# Side-chain edits in a minibinder against FliS

The target is the flagellar secretion chaperone FliS from Bacillota.

Target sequence: MISNNPYGQYKENTVYTASSEELTLMLYNGLVKFLMQAQIALNENNIEKSNTAIIKAQNIVAEFRGTLDMNYEIAEQLDLLYDYMYRQLLEANIKKDVSIVEEVLVMAKELRNTWEQAMKIARQKNKTAKSG

Starting binder sequence: NDLLEFLFEYLAEFVEKSKEELKRRLREDGDDDEEAEEIVKEVQERAEFDIRFLRDYLREEGDDDEELIEEAIEIAVNLFRLLIRVIYAQLRQ

Folding the sequences together gives this model.
């Protein structure tokens, strides 16, 4: 006897049914989080925490680069963005320069917002909702 | 999905055209930083205007409602601005 899905069985399916789009958004959320942690750590002069946070952010950027589908015409331009972010983070870590982290953080937030909007369009059913 | 794929095809073309124009104009008039920043802004504004003209094409073509079309256009414009900013930074190295 199987229960109705309207009764909120959605929690049990989160791990198995998260779409690739939802996983991508979760990765963007993580990227923003680690960049904010790097910003805080640099402002506190905590070199160990800033190094760890920057490396975690770079790993997410590398993951995005590794999953690009080069059959899409925009993939080269997106790779240009990701390559720039990765190299800027390397420089920020070497120089302990919080202003570079802040630049990358702005870019990451803009990319996250763009992906969130793209997910709404791809679903069409939600029609980007009547939400406010 | 089809709406975004269409726009991404055109976005790649807009980026390539703008990159070549940016290179040429920076060589001609971009000796000081203030003029170079003005050139970047002009290139961005011209391409953004052209990208927004796709709105009329999409309205004529499609079943998509106007709110979805406007959101997709804004996605394309936002990506374009980011890409040109990075290209400009690399040209100034």
């Amino acid at each position: 006897m199987i229960s109705n899905n309207p009764y909120g069985q959605y929690k049990e399916n989160t791990v198995y049914t998260a779409s690739s789009e939802e996983l991508t958004l979760m990765l963007y959320n993580g990227l923003v989080k680690f960049l904010m942690q790097a910003q805080i750590a640099l402002n506190e002069n905590n070199i160990e925490k800033s190094n760890t946070a920057i490396i975690k952010a770079q790993n997410i950027v590398a993951e995005f680069r590794g999953t690009l589908d080069m059959n899409y015409e925009i993939a080269e331009q997106l790779d240009l963005l990701y390559d720039y972010m990765y190299r800027q983070l390397l420089e920020a870590n070497i120089k302990k320069d919080v202003s570079i982290v802040e630049e990358v953080l702005v870019m990451a937030k803009e990319l996250r917002n763009t992906w969130e909007q793209a997910m709404k369009i791809a679903r069409q059913k939600n029609k980007t909702a009547k939400s406010g | 999905n089809d709406l975004l794929e269409f726009l991404f095809e055109y976005l790649a073309e807009f980026v390539e055209k703008s990159k070549e124009e940016l290179k040429r104009r920076l060589r001609e008039d971009g000796d000081d930083d203030e003029e170079a920043e003005e050139i970047v802004k002009e290139v961005q504004e011209r391409a953004e205007f052209d990208i927004r003209f796709l709105r009329d094409y999409l309205r004529e073509e499609g079943d998509d409602d106007e709110e979805l079309i406007e959101e997709a256009i804004e996605i394309a414009v936002n990506l374009f601005r980011l890409l040109i900013r990075v290209i400009y930074a690399q040209l100034r190295q």

All structures, and the effect of every edit, are computed predictions rather than measurements.

## 1. Binder Leu4 and Leu83

The first mutant has isoleucine in place of Leu4, which rests against target Ala118 and Ile121, and proline in place of Leu83, which meets target Gln77 and Leu81. It comes out behind the starting design in the prediction and cannot be placed reliably. Proline probably disrupts the binder's third helix, though the edits are not separated.

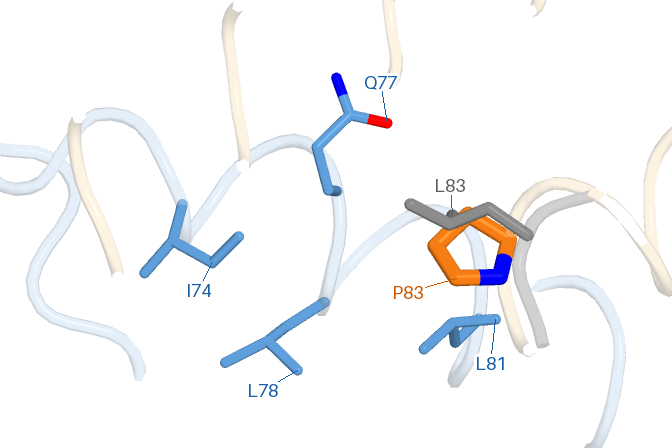
Proline in place of Leu83 near target Gln77 and Leu81, with the old side chain gray, the new one orange and target residues blue. These views use one predicted model apiece and draw its polar contacts as dashes; the description keeps to bonds found in a majority of the models.

## 2. Binder Leu82 and Leu83

Methionine goes in place of Leu82, which touches target Leu81, Met107, Glu110 and Leu111, and alanine in place of Leu83, beside target Gln77 and Leu81. This mutant comes out behind, with its binding mode uncertain. Alanine may leave too little side chain to cover the hydrophobic surface.

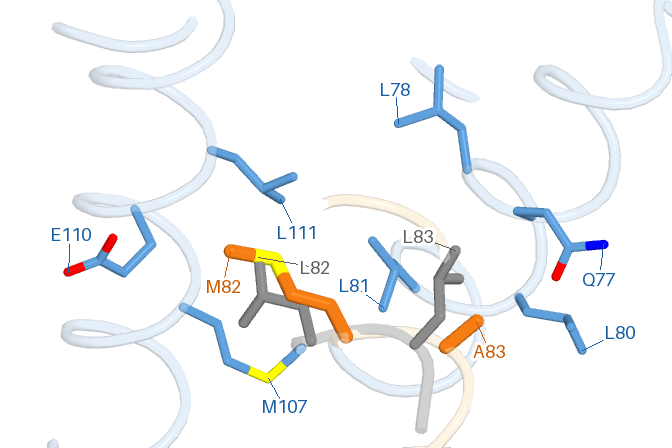
Methionine in place of Leu82 and alanine in place of Leu83, near target Gln77, Leu81 and Leu111.

## 3. Binder Glu9 and Val15

On the first helix, threonine stands in place of Glu9, which lies against target Glu73, and alanine in place of Val15, against target Gln77. The prediction puts this mutant ahead, and both edits are kept. Ala15 still reaches Gln77, while Thr9 only grazes Glu73. Removing an acid from beside another acid may help.

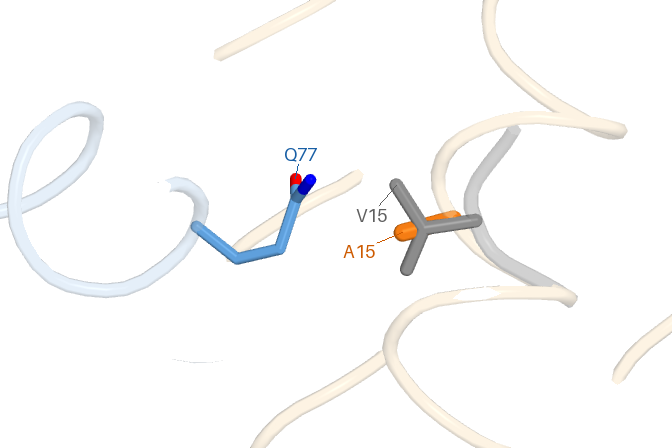
Alanine in place of Val15, beside target Gln77.

## 4. Binder Leu79 and Leu83

Here glutamate is in place of Leu79, which contacts target Ile74 and Leu78, and valine in place of Leu83, next to target Gln77 and Leu81. The mutant comes out far behind the best design so far, and no dependable complex emerges. Burying a charge among hydrocarbon side chains is a likely cost, and valine's shorter reach may add to it.

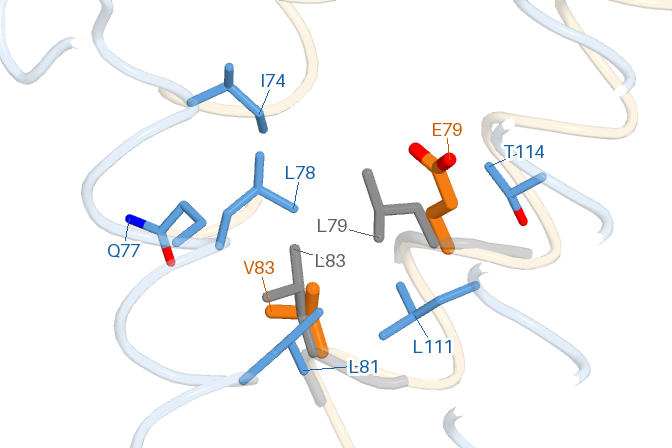
Glutamate in place of Leu79 and valine in place of Leu83, laid onto the earlier design's pose near target Ile74, Leu78 and Leu81.

## 5. Binder Leu68 and Ala89

This mutant carries glutamine in place of Leu68, which touches target Ile121 and Gln124, and tyrosine in place of Ala89, which touches target Tyr84. It falls far behind in the prediction, its position unresolved. Glutamine may cover Ile121 poorly, or the rigid new ring may crowd Tyr84.

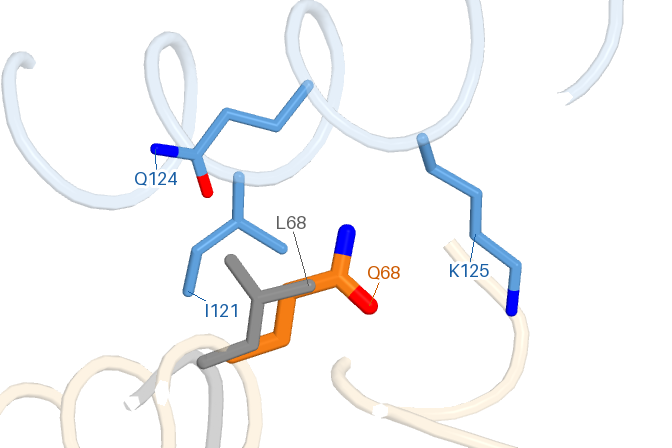
Glutamine in place of Leu68, near target Ile121, Gln124 and Lys125.

## 6. Binder Glu16 and Gln90

Arginine goes in place of Glu16, which hydrogen-bonds to target Gln77 but sits near the like-charged Glu76. Aspartate goes in place of Gln90, which brushes target Leu80, Asp83, Tyr84 and Arg87. The pair comes out ahead and is carried forward. Arg16 forms salt bridges with target Glu73 and Glu76, and Asp90 with Arg87, although binder Ile87 loses its contact with Leu80. Better charge matching at either site could explain the gain.

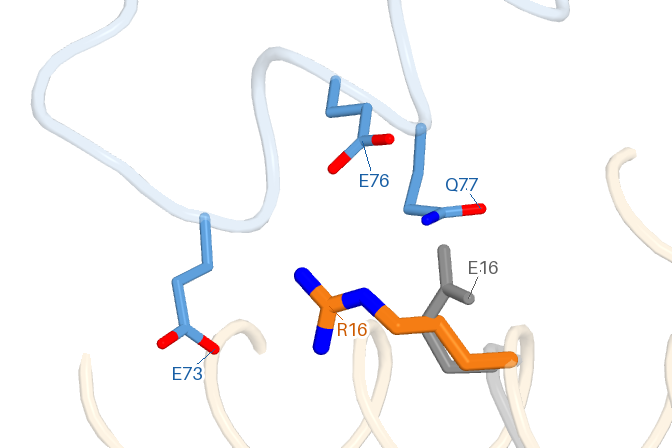
Arginine in place of Glu16, with target Glu73, Glu76 and Gln77.

## 7. Binder Leu83 and Val86

The edits are asparagine in place of Leu83, against target Gln77 and Leu81, and tyrosine in place of Val86, against target Leu81 and Tyr84. In the prediction the mutant comes out far behind, with no trustworthy placement. A polar amide probably suits Leu81 badly, and tyrosine may be too large for the space.

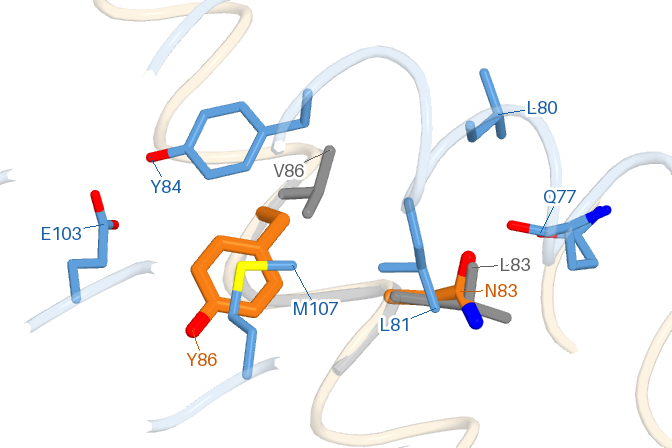
Tyrosine in place of Val86 and asparagine in place of Leu83, near target Gln77, Leu81 and Tyr84.

## 8. Binder Leu11

The single edit is valine in place of Leu11, which leans on target Ile74. It comes out ahead and joins the best design so far. Val11 touches the same residue, so the contacts do not explain the gain; the smaller side chain may simply fit more comfortably.

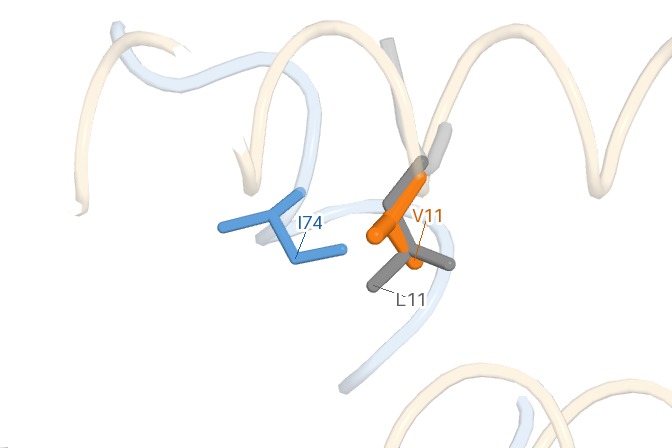
Valine in place of Leu11, beside target Ile74.

## 9. Binder Leu82 and Arg85

Histidine stands in place of Leu82, which contacts target Met107, Glu110 and Leu111, and lysine in place of Arg85, which skims Met107 and Glu110. The prediction leaves this mutant far behind. His82 reaches target Leu81 and hydrogen-bonds to Glu110, and Lys85 forms a salt bridge with target Glu103. However, position 82 loses Leu111, and binder Ala89 loses target Tyr84. The new polar bonds apparently cannot repay the lost hydrophobic contacts.

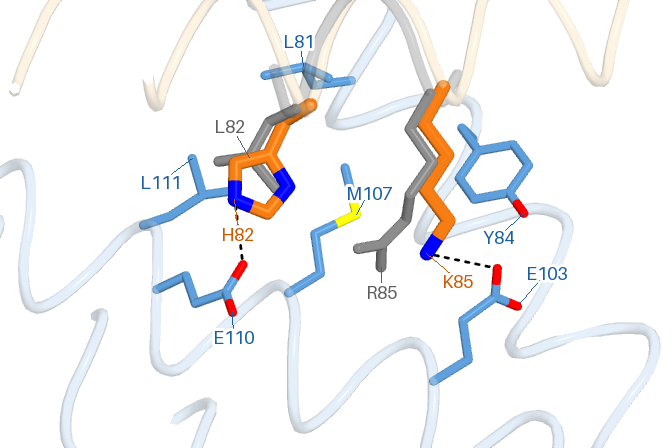
Histidine in place of Leu82 and lysine in place of Arg85, near target Glu103, Glu110 and Leu111.

## 10. Binder Ala12

This mutant has phenylalanine in place of Ala12, which nestles against target Glu73 and Ile74. It comes out far behind, and the predicted complex is unreliable. Where a methyl group already reaches the target, there is probably no room for a ring.

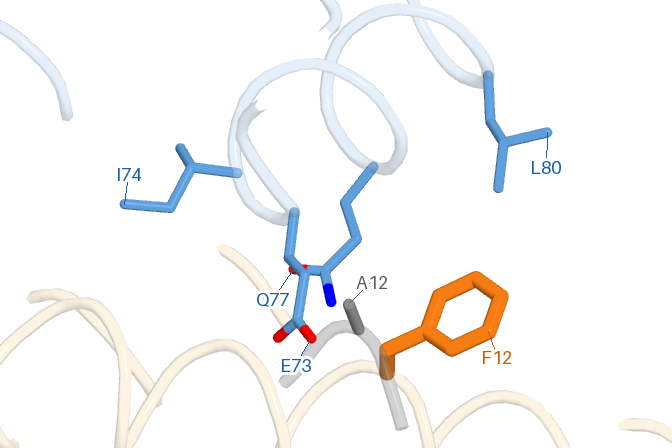
Phenylalanine in place of Ala12, near target Glu73 and Ile74.

## 11. Binder Ile75 and Leu82

Valine goes in place of Ile75, which meets target Gln117 and Ile121, and isoleucine in place of Leu82, which meets target Met107, Glu110 and Leu111. Together they come out ahead and are retained. Val75 adds target Ala118, Ile82 exchanges Met107 for target Leu81, and binder Asn78 gains a hydrogen bond to Gln117. Reshaping these side chains while keeping them hydrophobic may seat the helix better.

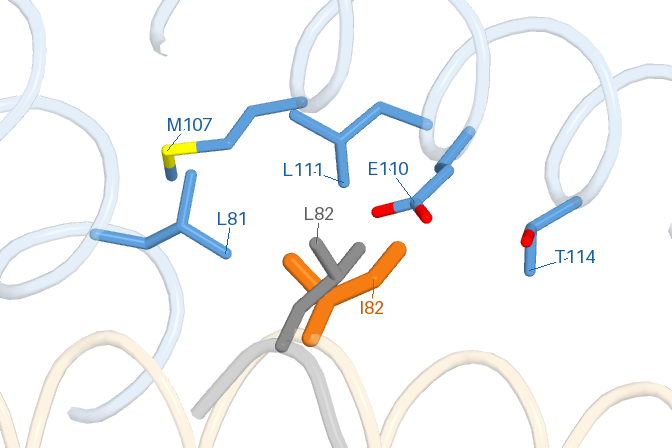
Isoleucine in place of Leu82, among target Leu81, Met107, Glu110 and Leu111.

## 12. Binder Glu13 and Ala89

Arginine is put in place of Glu13, which has no consistent partner on the target, and lysine in place of Ala89, beside target Tyr84. The mutant comes out ahead in the prediction, becoming the best design so far. Arg13 forms a salt bridge with target Glu73, and Lys89 with target Glu103 while still touching Tyr84; binder Val75 loses Ala118. Both new positive charges find acidic partners, which plausibly accounts for the gain.

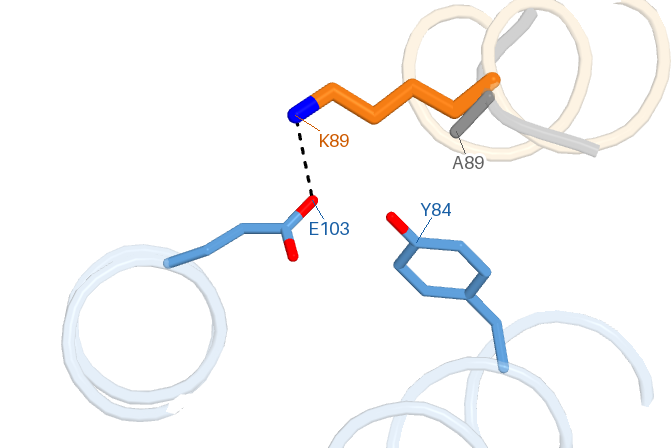
Lysine in place of Ala89, with target Tyr84 and Glu103.

## 13. Binder Leu68 and Leu79

This mutant has aspartate in place of Leu68, which lies along target Ile121, Gln124 and Lys125, and methionine in place of Leu79, against target Ile74. It comes out behind. Asp68 only brushes Gln124 and Lys125, and both it and binder Val75 lose Ile121. Met79 trades Ile74 for target Leu78, Leu111 and Thr114. Uncovering Ile121 is a plausible cause, though methionine may contribute.

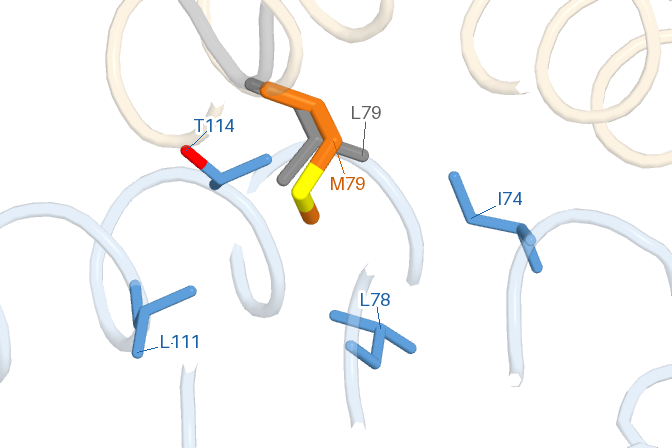
Methionine in place of Leu79, among target Ile74, Leu78, Leu111 and Thr114.

## 14. Binder Lys19 and Val86

Arginine stands in place of Lys19, which grazes target Leu80, and glycine in place of Val86, which contacts target Leu81, Tyr84 and Met107. The prediction places this mutant ahead, and both edits stay. Arg19 lightly touches target Gln77 and Leu80, and Gly86 keeps only faint contact with valine's partners. Binder Asp90 gains Tyr84, while Ile82 loses Leu81. These contacts offer no clear explanation, although less bulk at position 86 might let the helix end settle closer.

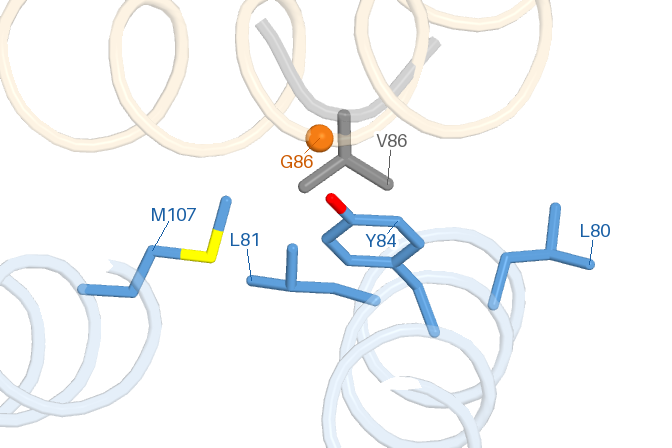
Glycine in place of Val86, near target Leu81, Tyr84 and Met107.

## 15. Binder Glu5 and Arg16

Isoleucine goes in place of Glu5, against target Tyr72, and glutamate in place of Arg16, which forms a salt bridge with target Glu76. The mutant comes out about level, so the best design so far stands. Ile5 keeps the Tyr72 contact, and Glu16 hydrogen-bonds to target Gln77. The salt bridge therefore seems dispensable, unless isoleucine offsets its loss.

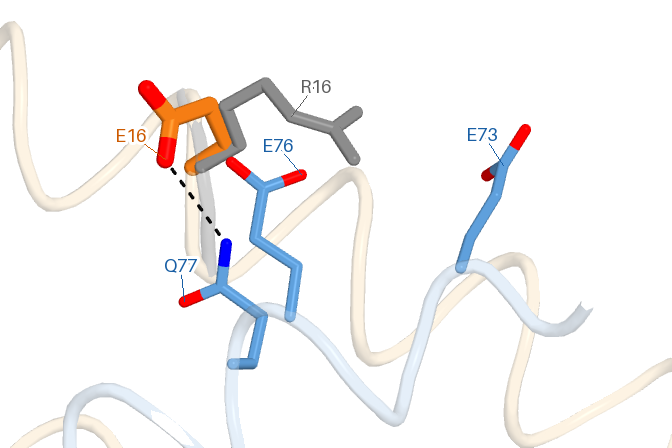
Glutamate in place of Arg16, with target Glu73, Glu76 and Gln77.

## 16. Binder Glu71 and Leu83

The edits are glutamine in place of Glu71, which touches target Ile121, and isoleucine in place of Leu83, which touches target Gln77 and Leu81. The prediction is roughly a tie, and neither is adopted. Gln71 retains Ile121, while Ile83 keeps Gln77 but loses Leu81. Position 83 appears to tolerate another hydrophobic residue of leucine's size.

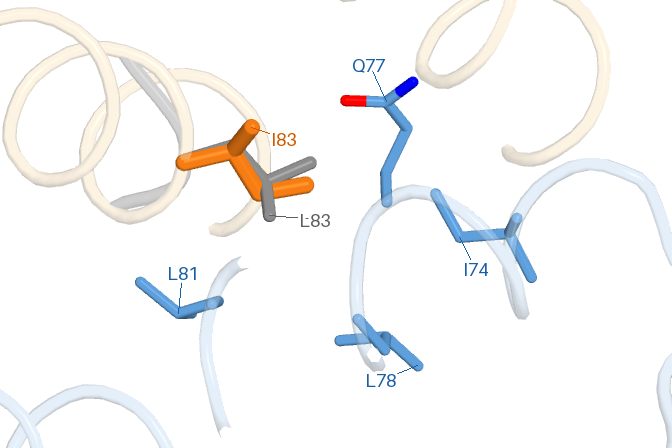
Isoleucine in place of Leu83, near target Gln77 and Leu81.

## 17. Binder Phe8 and Ile87

Here aspartate is in place of Phe8, which rests on target Ile74, and valine in place of Ile87, which skims target Gln77. This mutant comes out far behind. Asp8 touches target Tyr72 and Glu73 and hydrogen-bonds to the backbone of Glu73 and Ile74; Val87 has no lasting contact. Binder Leu4 leaves target Ala118 and Ile121 for Tyr72, and Arg13 loses its salt bridge. Removing the ring probably dislodges the first helix.

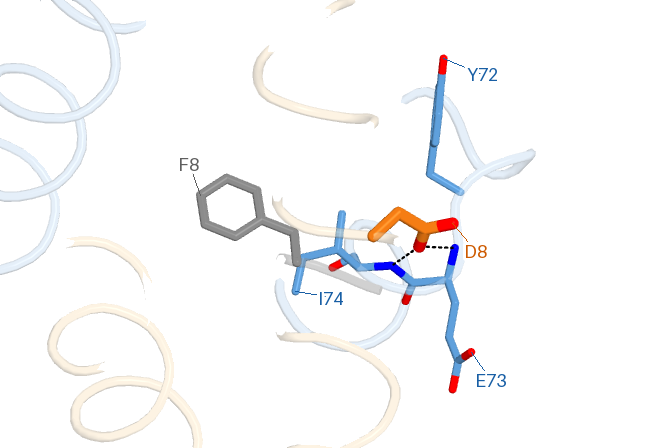
Aspartate in place of Phe8, with target Tyr72, Glu73 and Ile74.

## 18. Binder Asp2 and Lys89

Glutamate goes in place of Asp2, which brushes target Lys125, and also in place of Lys89, which touches target Tyr84 and pairs with Glu103. In the prediction this comes out behind. Glu2 has no regular partner, and binder Leu68 loses target Gln124. Glu89 keeps Tyr84 but faces the like charge of Glu103, making repulsion the likely cost.

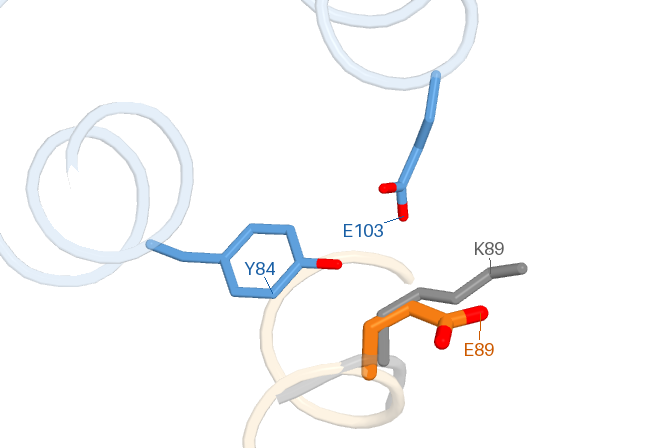
Glutamate in place of Lys89, with target Tyr84 and Glu103.

## 19. Binder Leu4 and Arg19

This mutant has glutamate in place of Leu4, against target Ala118 and Ile121, and histidine in place of Arg19, which grazes target Gln77 and Leu80. It comes out behind the best design so far. His19 only brushes Leu80, and binder Val75 regains Ala118. Glu4 keeps Ala118 but loses Ile121 and approaches the like-charged target Glu21, which probably explains more of the decline.

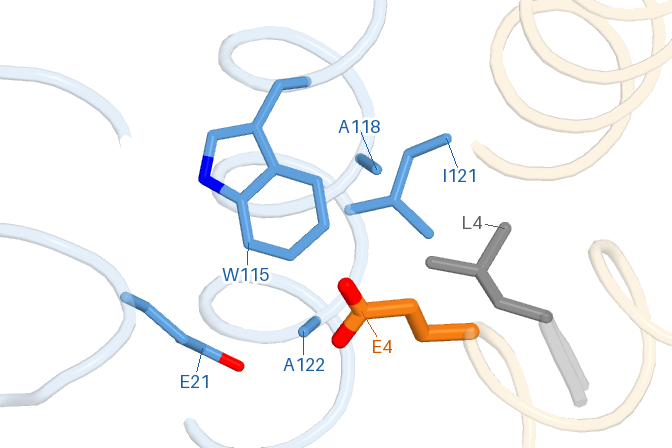
Glutamate in place of Leu4, near target Glu21, Ala118 and Ile121.

## What the predictions favor against FliS

The best design overall is mutant 14, which combines the edits of mutants 3, 6, 8, 11, 12 and 14. It comes out far ahead of the starting design, with a confidently predicted interface.

Final binder sequence: NDLLEFLFTYVARFARKSREELKRRLREDGDDDEEAEEIVKEVQERAEFDIRFLRDYLREEGDDDEELIEEAIEVAVNLFRILIRGIYKDLRQ

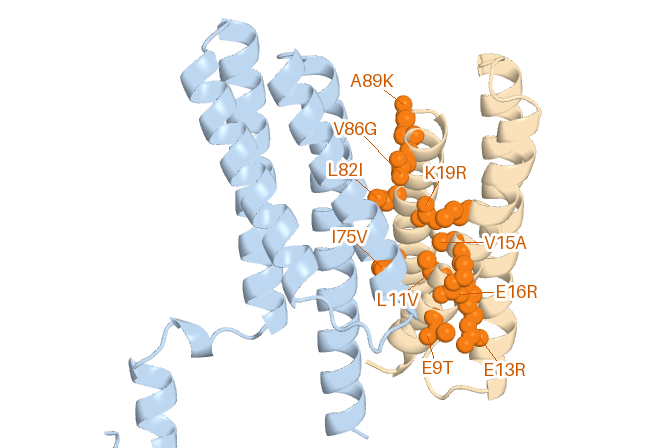
The whole final complex, with the target pale blue, the binder pale orange and side chains that differ from the start shown as orange spheres.

The predictions favor a hydrophobic center on the binder's first and third helices. Binder Phe8, Val11 and Leu79 cover target Ile74; Leu4, Leu68 and Val75 cover target Ile121; and Ile82 and Leu83 meet target Leu111 and Leu81, respectively. Binder position 12 appears to need a small side chain, and small residues also suit positions 15 and 86.

Around this center, complementary charges are favored: binder Arg13 with target Glu73, Lys89 with Glu103, and Asp90 with Arg87. Binder Arg16 pairs with target Glu76 but seems less important.

Most edits were made in pairs, so individual assignments remain tentative. The predictions nevertheless argue against polar or charged residues at binder positions 4, 8, 68, 79, 82 and 83, proline or much smaller side chains at 83, aromatic rings at 12, 86 and 89, and an acid facing target Glu103.